The target is a DUF4406 domain-containing protein with the sequence: MKGTIAYIAGPITGRLETYEQEFAAAAAHLKGLGAVVLNPAMLPIGLKSHQSYMNICLPMLREAEAIVMLPGWQDSKGAQMELDEARRIGMPVWHFIHHPPHGAAPTLEVMHHGQ

The starting antibody Fv, with its heavy chain (HC) and light chain (LC) each numbered sequentially, is: VH: EVQLVQSGAEVKKPGASVKVSCKASGYTIRRYYMYWVRQAPGQGLEWIGEINTRAGGTNFNEKFKSRATLTVDTSTSTAYLELSSLRSEDTAVYYCARDDWFDYWGQGTLVTVSS VL: DIQMTQSPSSLSASVGDRVTITCKASQNIYSGFAWFQQKPGKAPKGLIYSASRLRSGVPSRFSGSGSGTDFTLTISSLQPEDFATYYCQQSYNDPYTFGQGTKVEIK

Modelled complex:
């Protein structure tokens, strides 16, 4: 990950109160690996709609060199749209795995097609 | 249990306005986007718009943008759709639905517009 | 606007039959696609999200496939409670749009 521009994707809907913390923790971990982090959770909460966020986030993703999926991304439409775009442009895909017990350091693993 | 309970049926004259309520229970309304959809008698489903229940931002189908207003009162856990300048073609069942995948729906509110 | 076209608009089938409904998007929507079931006088109910993911509580006889522009809902063995109208939906780009519906009737 050293010097890699990494974009974080994960669920925001259903977590509107807490998603910033989850994205921030992932961002800190990736920065610790030497990545340059694009964190969409830093966008202002004042944007009008889900579509407004996606209209900013998809171009932001296209500036990245890798996408990192947070746990729970499978149920998030926004994260799925970002994964679809990453695969369209041939971007490497990683997933950020949270281990039990809660509070253990998460691990970063390559996501294979069909996962 | 997640429930969306809508206000009762309404009969309106052309040119009037209607305000449909959608009361959420079983979850925190600020955690999920709310969507509005309508269905004219014997016809399919038509998306009206969405509201960010945390920030209050909205996005509309252009067809409704000039006449529709979406709001949320978090103190009562209630979302509202207001549609003005009603026409006979606005006769439909109006639904609220939660989340980007429309996982829970209200029971529907019939609005009849007749001269 | 992205148009969603279902086929057929109606069909008649018997309990136990395999039923296939198709939906075509007017442009690439990747997996921003869902299937809904609606019975008379009721709100729609989600069956499939993200093109192929079965919602919790939906029977395994329902399955979805496809990506891009061509999508399919399959009911492997039709049950009495499956007689309903089925709608496809894209939520890839606004305005979000639905297919015109497919009514599944008793033969």

All structures and changes in binding described here are computed predictions, and none has been measured experimentally.

## Design 1

HC N59S and HC D100M together rank far lower than the starting design, which remains the incumbent. HC N59 rests against target S49, while HC D100, in CDR-H3, hydrogen-bonds to target T13 and lies against K77. Methionine removes a negative charge beside that lysine, a plausible cost, but the variant cannot be placed reliably and neither mutation is tested alone.

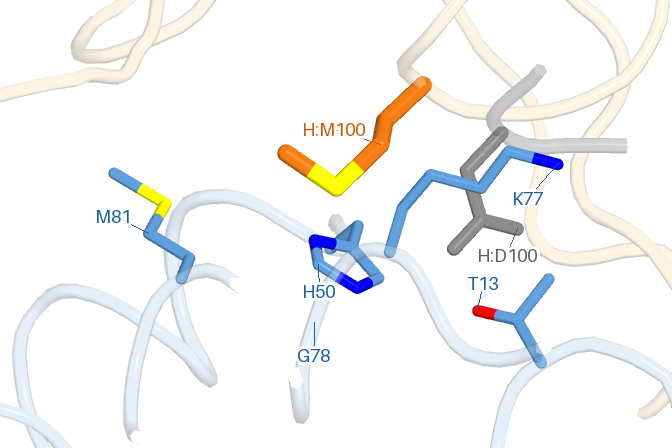
HC D100M near target T13 and K77, with the old side chain in gray, the new one in orange and target residues in blue. Here and below, any dashes link polar atoms that lie close in one sampled model; the text goes by what most predictions agree on, which may be fewer bonds.

## Design 2

With HC Y33W, HC G57H and LC Y96E, the modelled interface deteriorates sharply. In the incumbent, HC Y33 packs against target L16, S49 and H50, HC G57 grazes target L47 and K48, and LC Y96 hydrogen-bonds to target K77. The new arrangement is too uncertain to show which substitution is responsible.

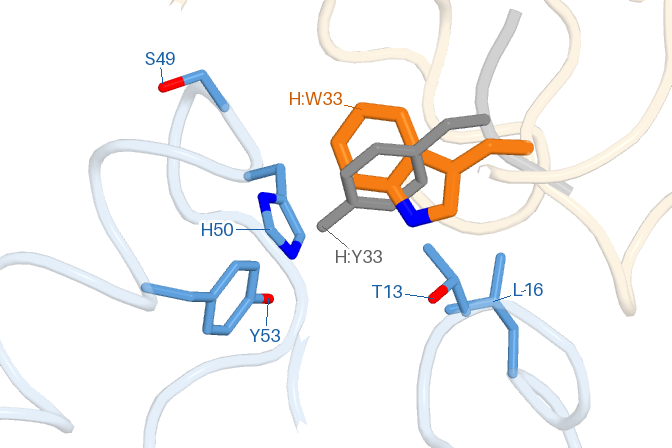
HC Y33W among target L16, S49 and H50.

## Design 3

Combining HC R31D, HC R54Y and LC Y30N gives a design that ranks lower. HC R31 originally contacts target G14 and E17, HC R54 forms a salt bridge with target E20, and LC Y30 meets target D84 and R88. No dependable pose emerges, though losing two arginines beside these glutamates may spoil the charge match.

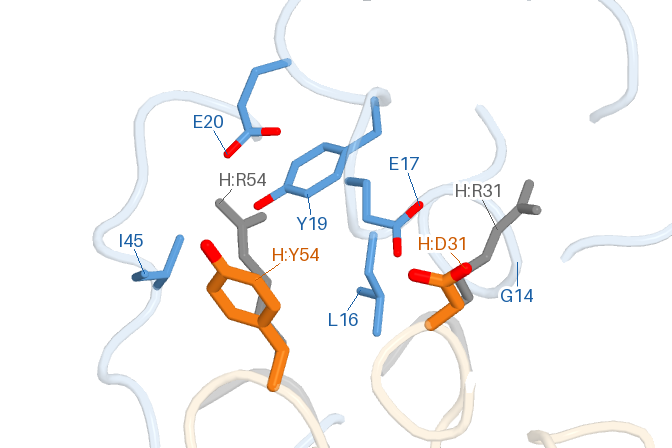
HC R31D and HC R54Y, laid onto the earlier design's pose, near target G14, L16, E17 and E20.

## Design 4

The CDR-L3 mutations LC Y92V and LC D94T make the antibody less likely to bind, by the model. LC Y92 had covered target M81, and LC D94 had hydrogen-bonded through its backbone to target Q51. Valine may be too short to reach the methionine, although the variant's contacts are unresolved.

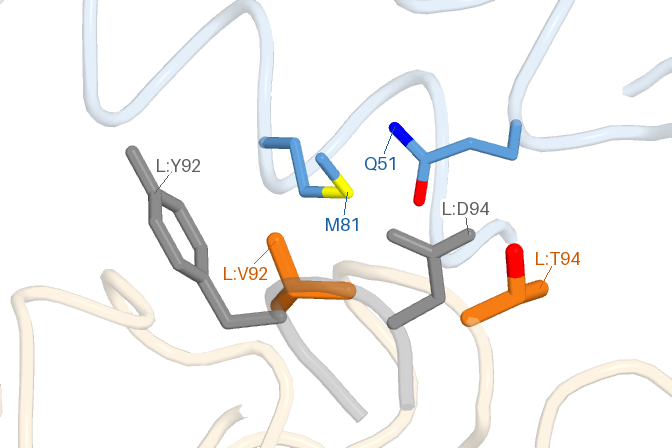
LC Y92V and LC D94T beside target Q51 and M81.

## Design 5

The pairing of HC R54G with HC D99Q ranks far lower. Besides its salt bridge, HC R54 hydrogen-bonds to the backbone of target L16 and packs against L16 and I45, whereas HC D99 only brushes target T13. Removing the arginine side chain seems the likelier cause, but there is no trustworthy structure to confirm it.

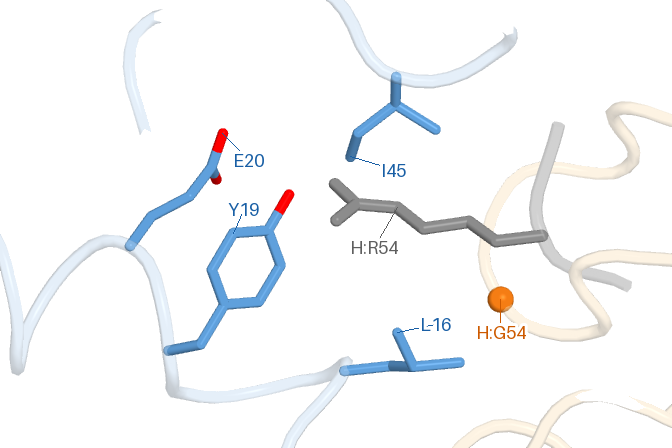
HC R54G facing target L16, E20 and I45.

## Design 6

HC Y32V, HC Y33S and LC Y30R cause a large deterioration in the modelled interface. The two HC tyrosines had lain against target G14, L16, S49 and H50, and the LC tyrosine against target D84 and R88. The model cannot settle on a placement, perhaps because so much aromatic surface disappears at once.

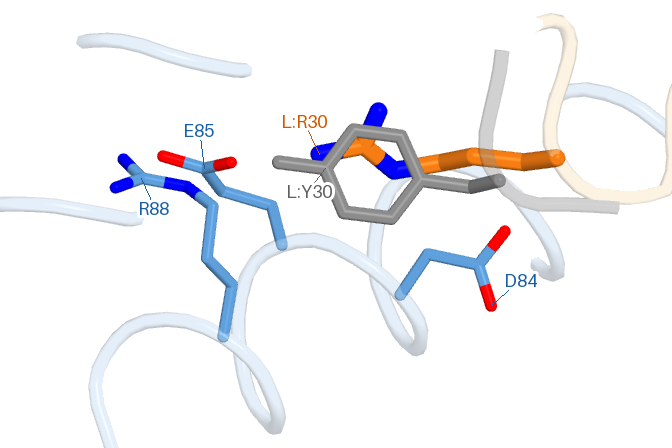
LC Y30R near target D84, E85 and R88.

## Design 7

HC R31D returns alongside LC R53T, and the design ranks lower than the starting sequence, still the incumbent. LC R53 had packed against target Q74 and hydrogen-bonded to its backbone. The new contacts are uncertain, but both designs carrying HC D31 fall behind, which is consistent with repulsion from target E17.

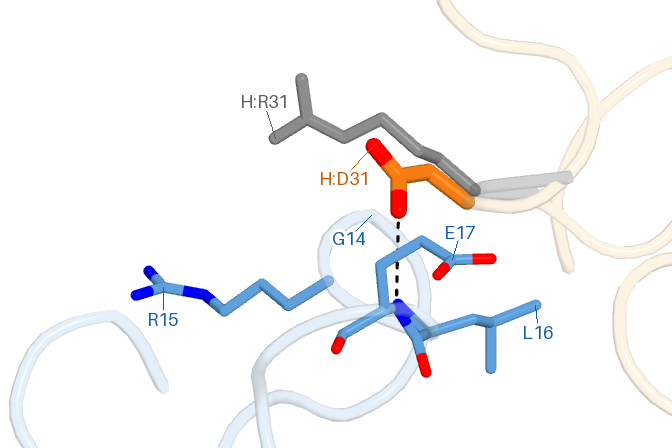
HC R31D along the target loop from G14 to E17.

## Design 8

When HC Y33W is paired with LC G32V, the modelled interface improves, and this design becomes the incumbent. The larger tryptophan ring keeps the contacts with target L16, S49 and H50 and also reaches T13. Where LC G32 made no consistent contact, valine supplies nonpolar surface against target K77 and M81. Elsewhere, hydrogen bonds form from HC N52 to the target I45 backbone and from LC R53 to target Q80, while one between HC T58 and target K48 is lost. Either mutation could account for the gain, but tryptophan is evidently tolerated, which casts suspicion on its partners in design 2.

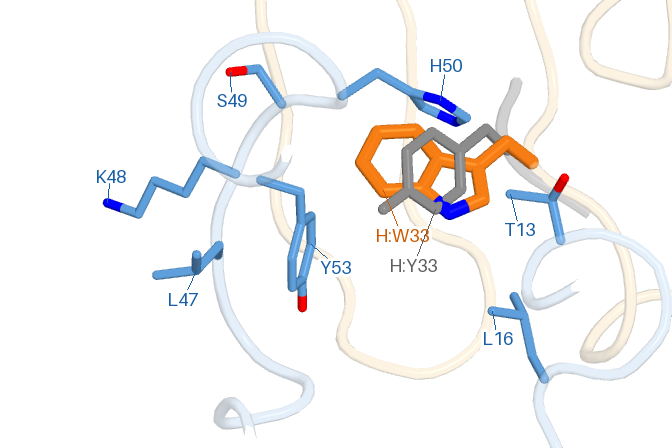
HC Y33W with target T13, L16, S49 and H50.

## Design 9

By the model, LC Y30F, LC S50L and LC Y92V leave the antibody far less likely to bind than the new incumbent. LC Y30 had packed against target D84 and R88, and LC Y92 against target M81. LC S50 had hydrogen-bonded to target Q80, which a leucine side chain cannot do. Crowding by leucine or poorer coverage of the methionine could contribute, but the pose is too doubtful to decide.

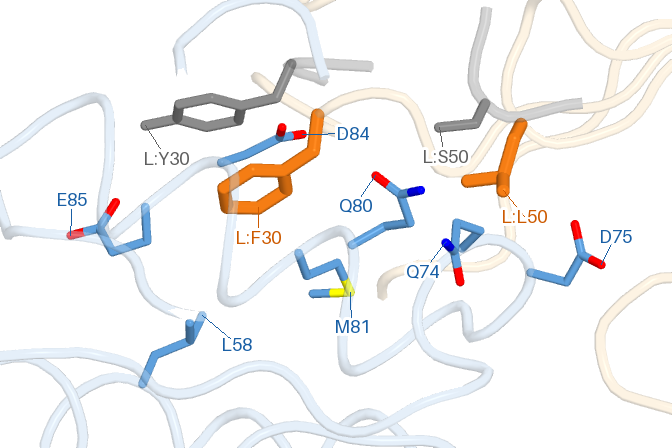
LC Y30F and LC S50L near target Q80, M81 and D84.

## Design 10

HC T58S, LC Y30G and LC F33V rank higher as a set, and all are carried forward. The mutated sites do little to explain why: HC 58 still only skims target K48, LC 33 has no stable contact in either form, and glycine gives up the tyrosine's packing against target D84 and R88. The benefit may be indirect, since HC E50 and HC N52 gain hydrogen bonds to the backbone of target H50 and L47, respectively, although LC R53 loses its bond to target Q80.

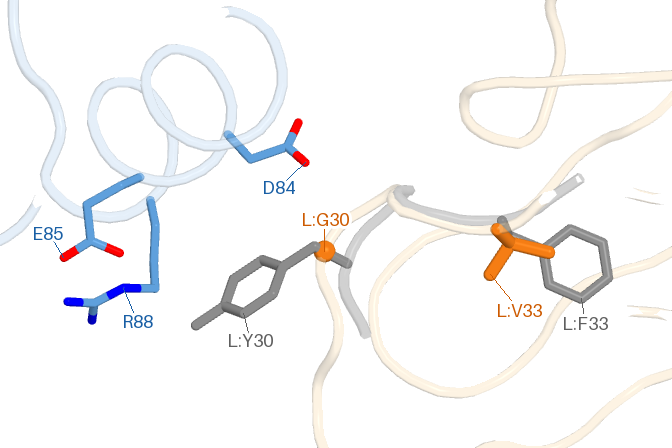
LC Y30G and LC F33V, shown with target D84, E85 and R88.

## Design 11

The modelled interface deteriorates greatly with HC E50D, HC A55Y and LC Y96F. Aspartate, one carbon shorter than glutamate, no longer reaches target S49 or the H50 backbone. Phenylalanine lacks the hydroxyl needed for the hydrogen bond to target K77. HC Y55 does pack against target I45, but HC N52 and HC R54 lose their contacts with that residue, suggesting that the ring displaces its neighbours.

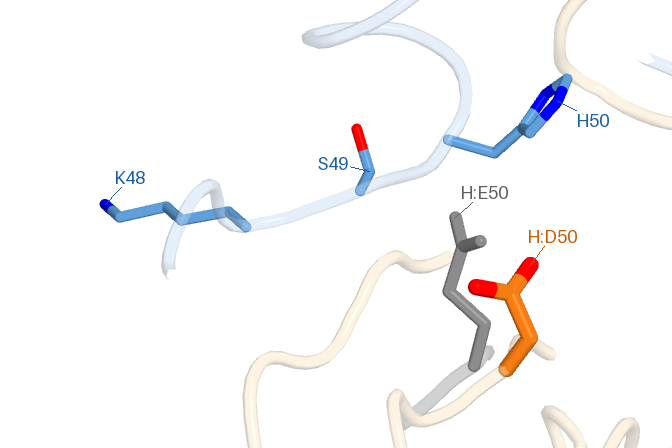
HC E50D beside target K48, S49 and H50.

## Design 12

HC T28S with HC G57A leaves the ranking essentially unchanged, so the incumbent stands. The serine comes only into marginal contact with target E17. The alanine methyl settles against target K48, and HC A55 against target I45, but these gains may be offset as HC N52 loses its bond to target L47 and LC N93 its packing against target Q51.

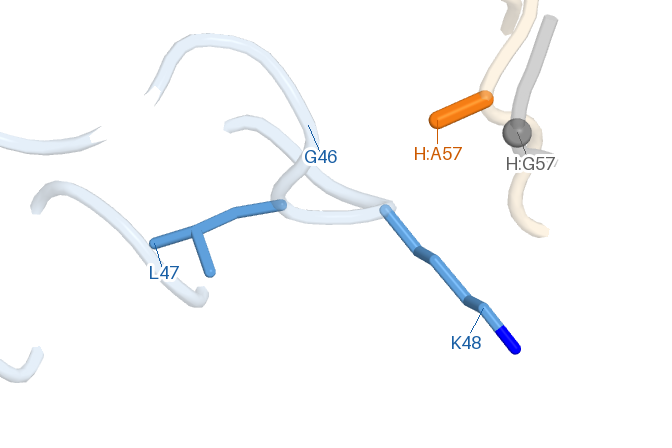
HC G57A next to target G46, L47 and K48.

## Design 13

A design carrying HC N59L, LC S91Y and LC D94E is much less likely to bind, by the model. In the incumbent, HC N59 touches target S49, LC S91 engages target K77 through both backbone and side chain, and the LC D94 backbone bonds to target Q51. Tyrosine may be too bulky so close to the lysine, though without a credible pose this remains conjecture.

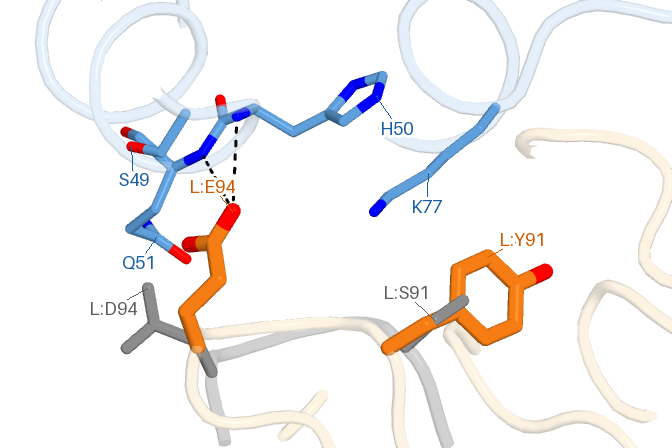
LC D94E and LC S91Y near target Q51 and K77.

## Design 14

HC G57A reappears with LC S50G and LC S91G, and the design ranks higher, replacing the incumbent. Alanine again packs against target K48. The glycines give up side-chain hydrogen bonds to target Q80 and K77, but LC G91 retains the backbone bond to the lysine. Meanwhile, HC R31 gains backbone hydrogen bonds with target R15 and L16. Since alanine brought no clear gain in design 12, the glycines probably contribute, perhaps by giving the antibody room to settle.

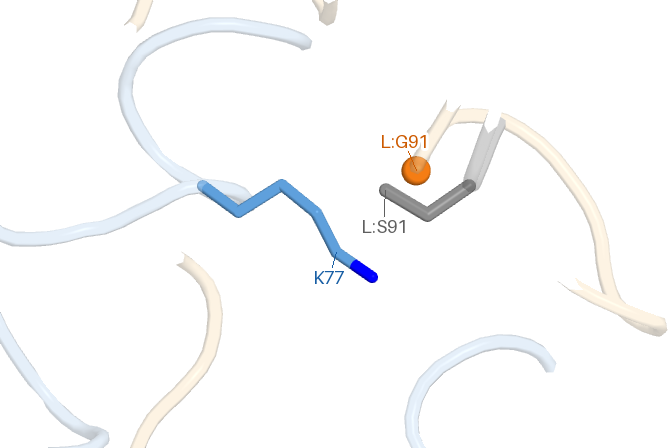
LC S91G beside target K77.

## Design 15

With HC W101L and LC Y92N, the design ranks lower. HC W101 spans target D75, K77 and Q80 and hydrogen-bonds to the backbone of Q74 and D75. Leucine, smaller and lacking the indole NH, keeps only the packing against target D75. LC N92 scarcely reaches target M81, so reduced aromatic coverage of this helical region is a likely explanation, despite a new bond from LC Y49 to target D75.

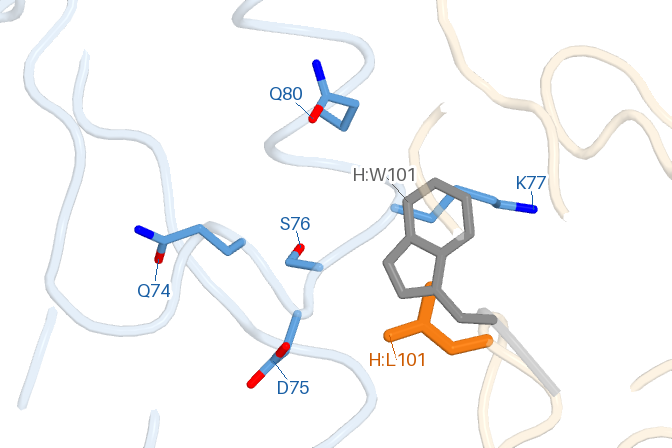
HC W101L with target Q74, D75, K77 and Q80.

## Design 16

HC Y32S, LC G30A and LC R53G rank about level with the incumbent and are not retained. Serine loses most of the contact with target G14, and glycine abandons target Q74 and Q80. In possible compensation, alanine packs against target D84 and HC W33 gains a backbone hydrogen bond with target T13.

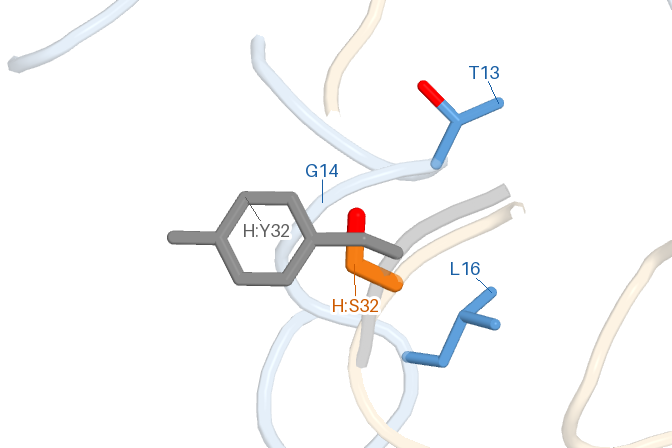
HC Y32S near target T13, G14 and L16.

## What the predictions favor

Design 14 is the best overall and ranks far higher than the start. It carries HC Y33W, G57A and T58S, together with LC Y30G, G32V, F33V, S50G and S91G.

Its sequence is: VH: EVQLVQSGAEVKKPGASVKVSCKASGYTIRRYWMYWVRQAPGQGLEWIGEINTRAGASNFNEKFKSRATLTVDTSTSTAYLELSSLRSEDTAVYYCARDDWFDYWGQGTLVTVSS VL: DIQMTQSPSSLSASVGDRVTITCKASQNIGSVVAWFQQKPGKAPKGLIYGASRLRSGVPSRFSGSGSGTDFTLTISSLQPEDFATYYCQQGYNDPYTFGQGTKVEIK

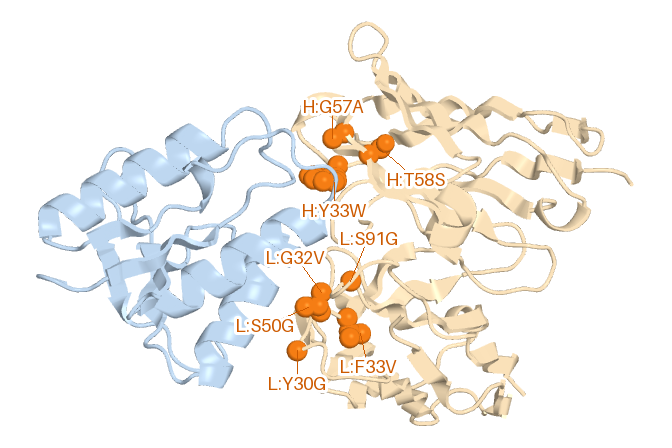
The final complex, with the target in pale blue, the antibody in pale orange and side chains that differ from the start as orange spheres.

Along the target's T13 to E20 segment, the predictions favor backbone pairing and positive charge. HC R31 bonds to the loop backbone, while HC R30 and HC R54 form salt bridges with target E17 and E20. A large aromatic residue at HC 33 bridges target L16, S49 and H50, and small side chains at HC 55 and 57 fit against target I45 and K48.

On the helical side, the modelled interface centres on target K77, which is surrounded by the acidic HC D100, the indole of HC W101, the nonpolar LC V32, the hydroxyl of LC Y96 and the backbone of LC G91. Nearby, LC Y92 covers target M81 and LC S31 hydrogen-bonds to target D84. Glycine is well accommodated at LC 30, 50 and 91, so a side chain that makes contacts is not necessarily worth keeping.

The predictions disfavor aspartate at HC 31, loss of arginine at HC 54, shortening of HC E50, bulk at LC 50 or 91, and replacement of HC D100, HC W101, LC Y92 or LC Y96. Because every design changes several residues, each of these preferences is inferred from mutations in combination.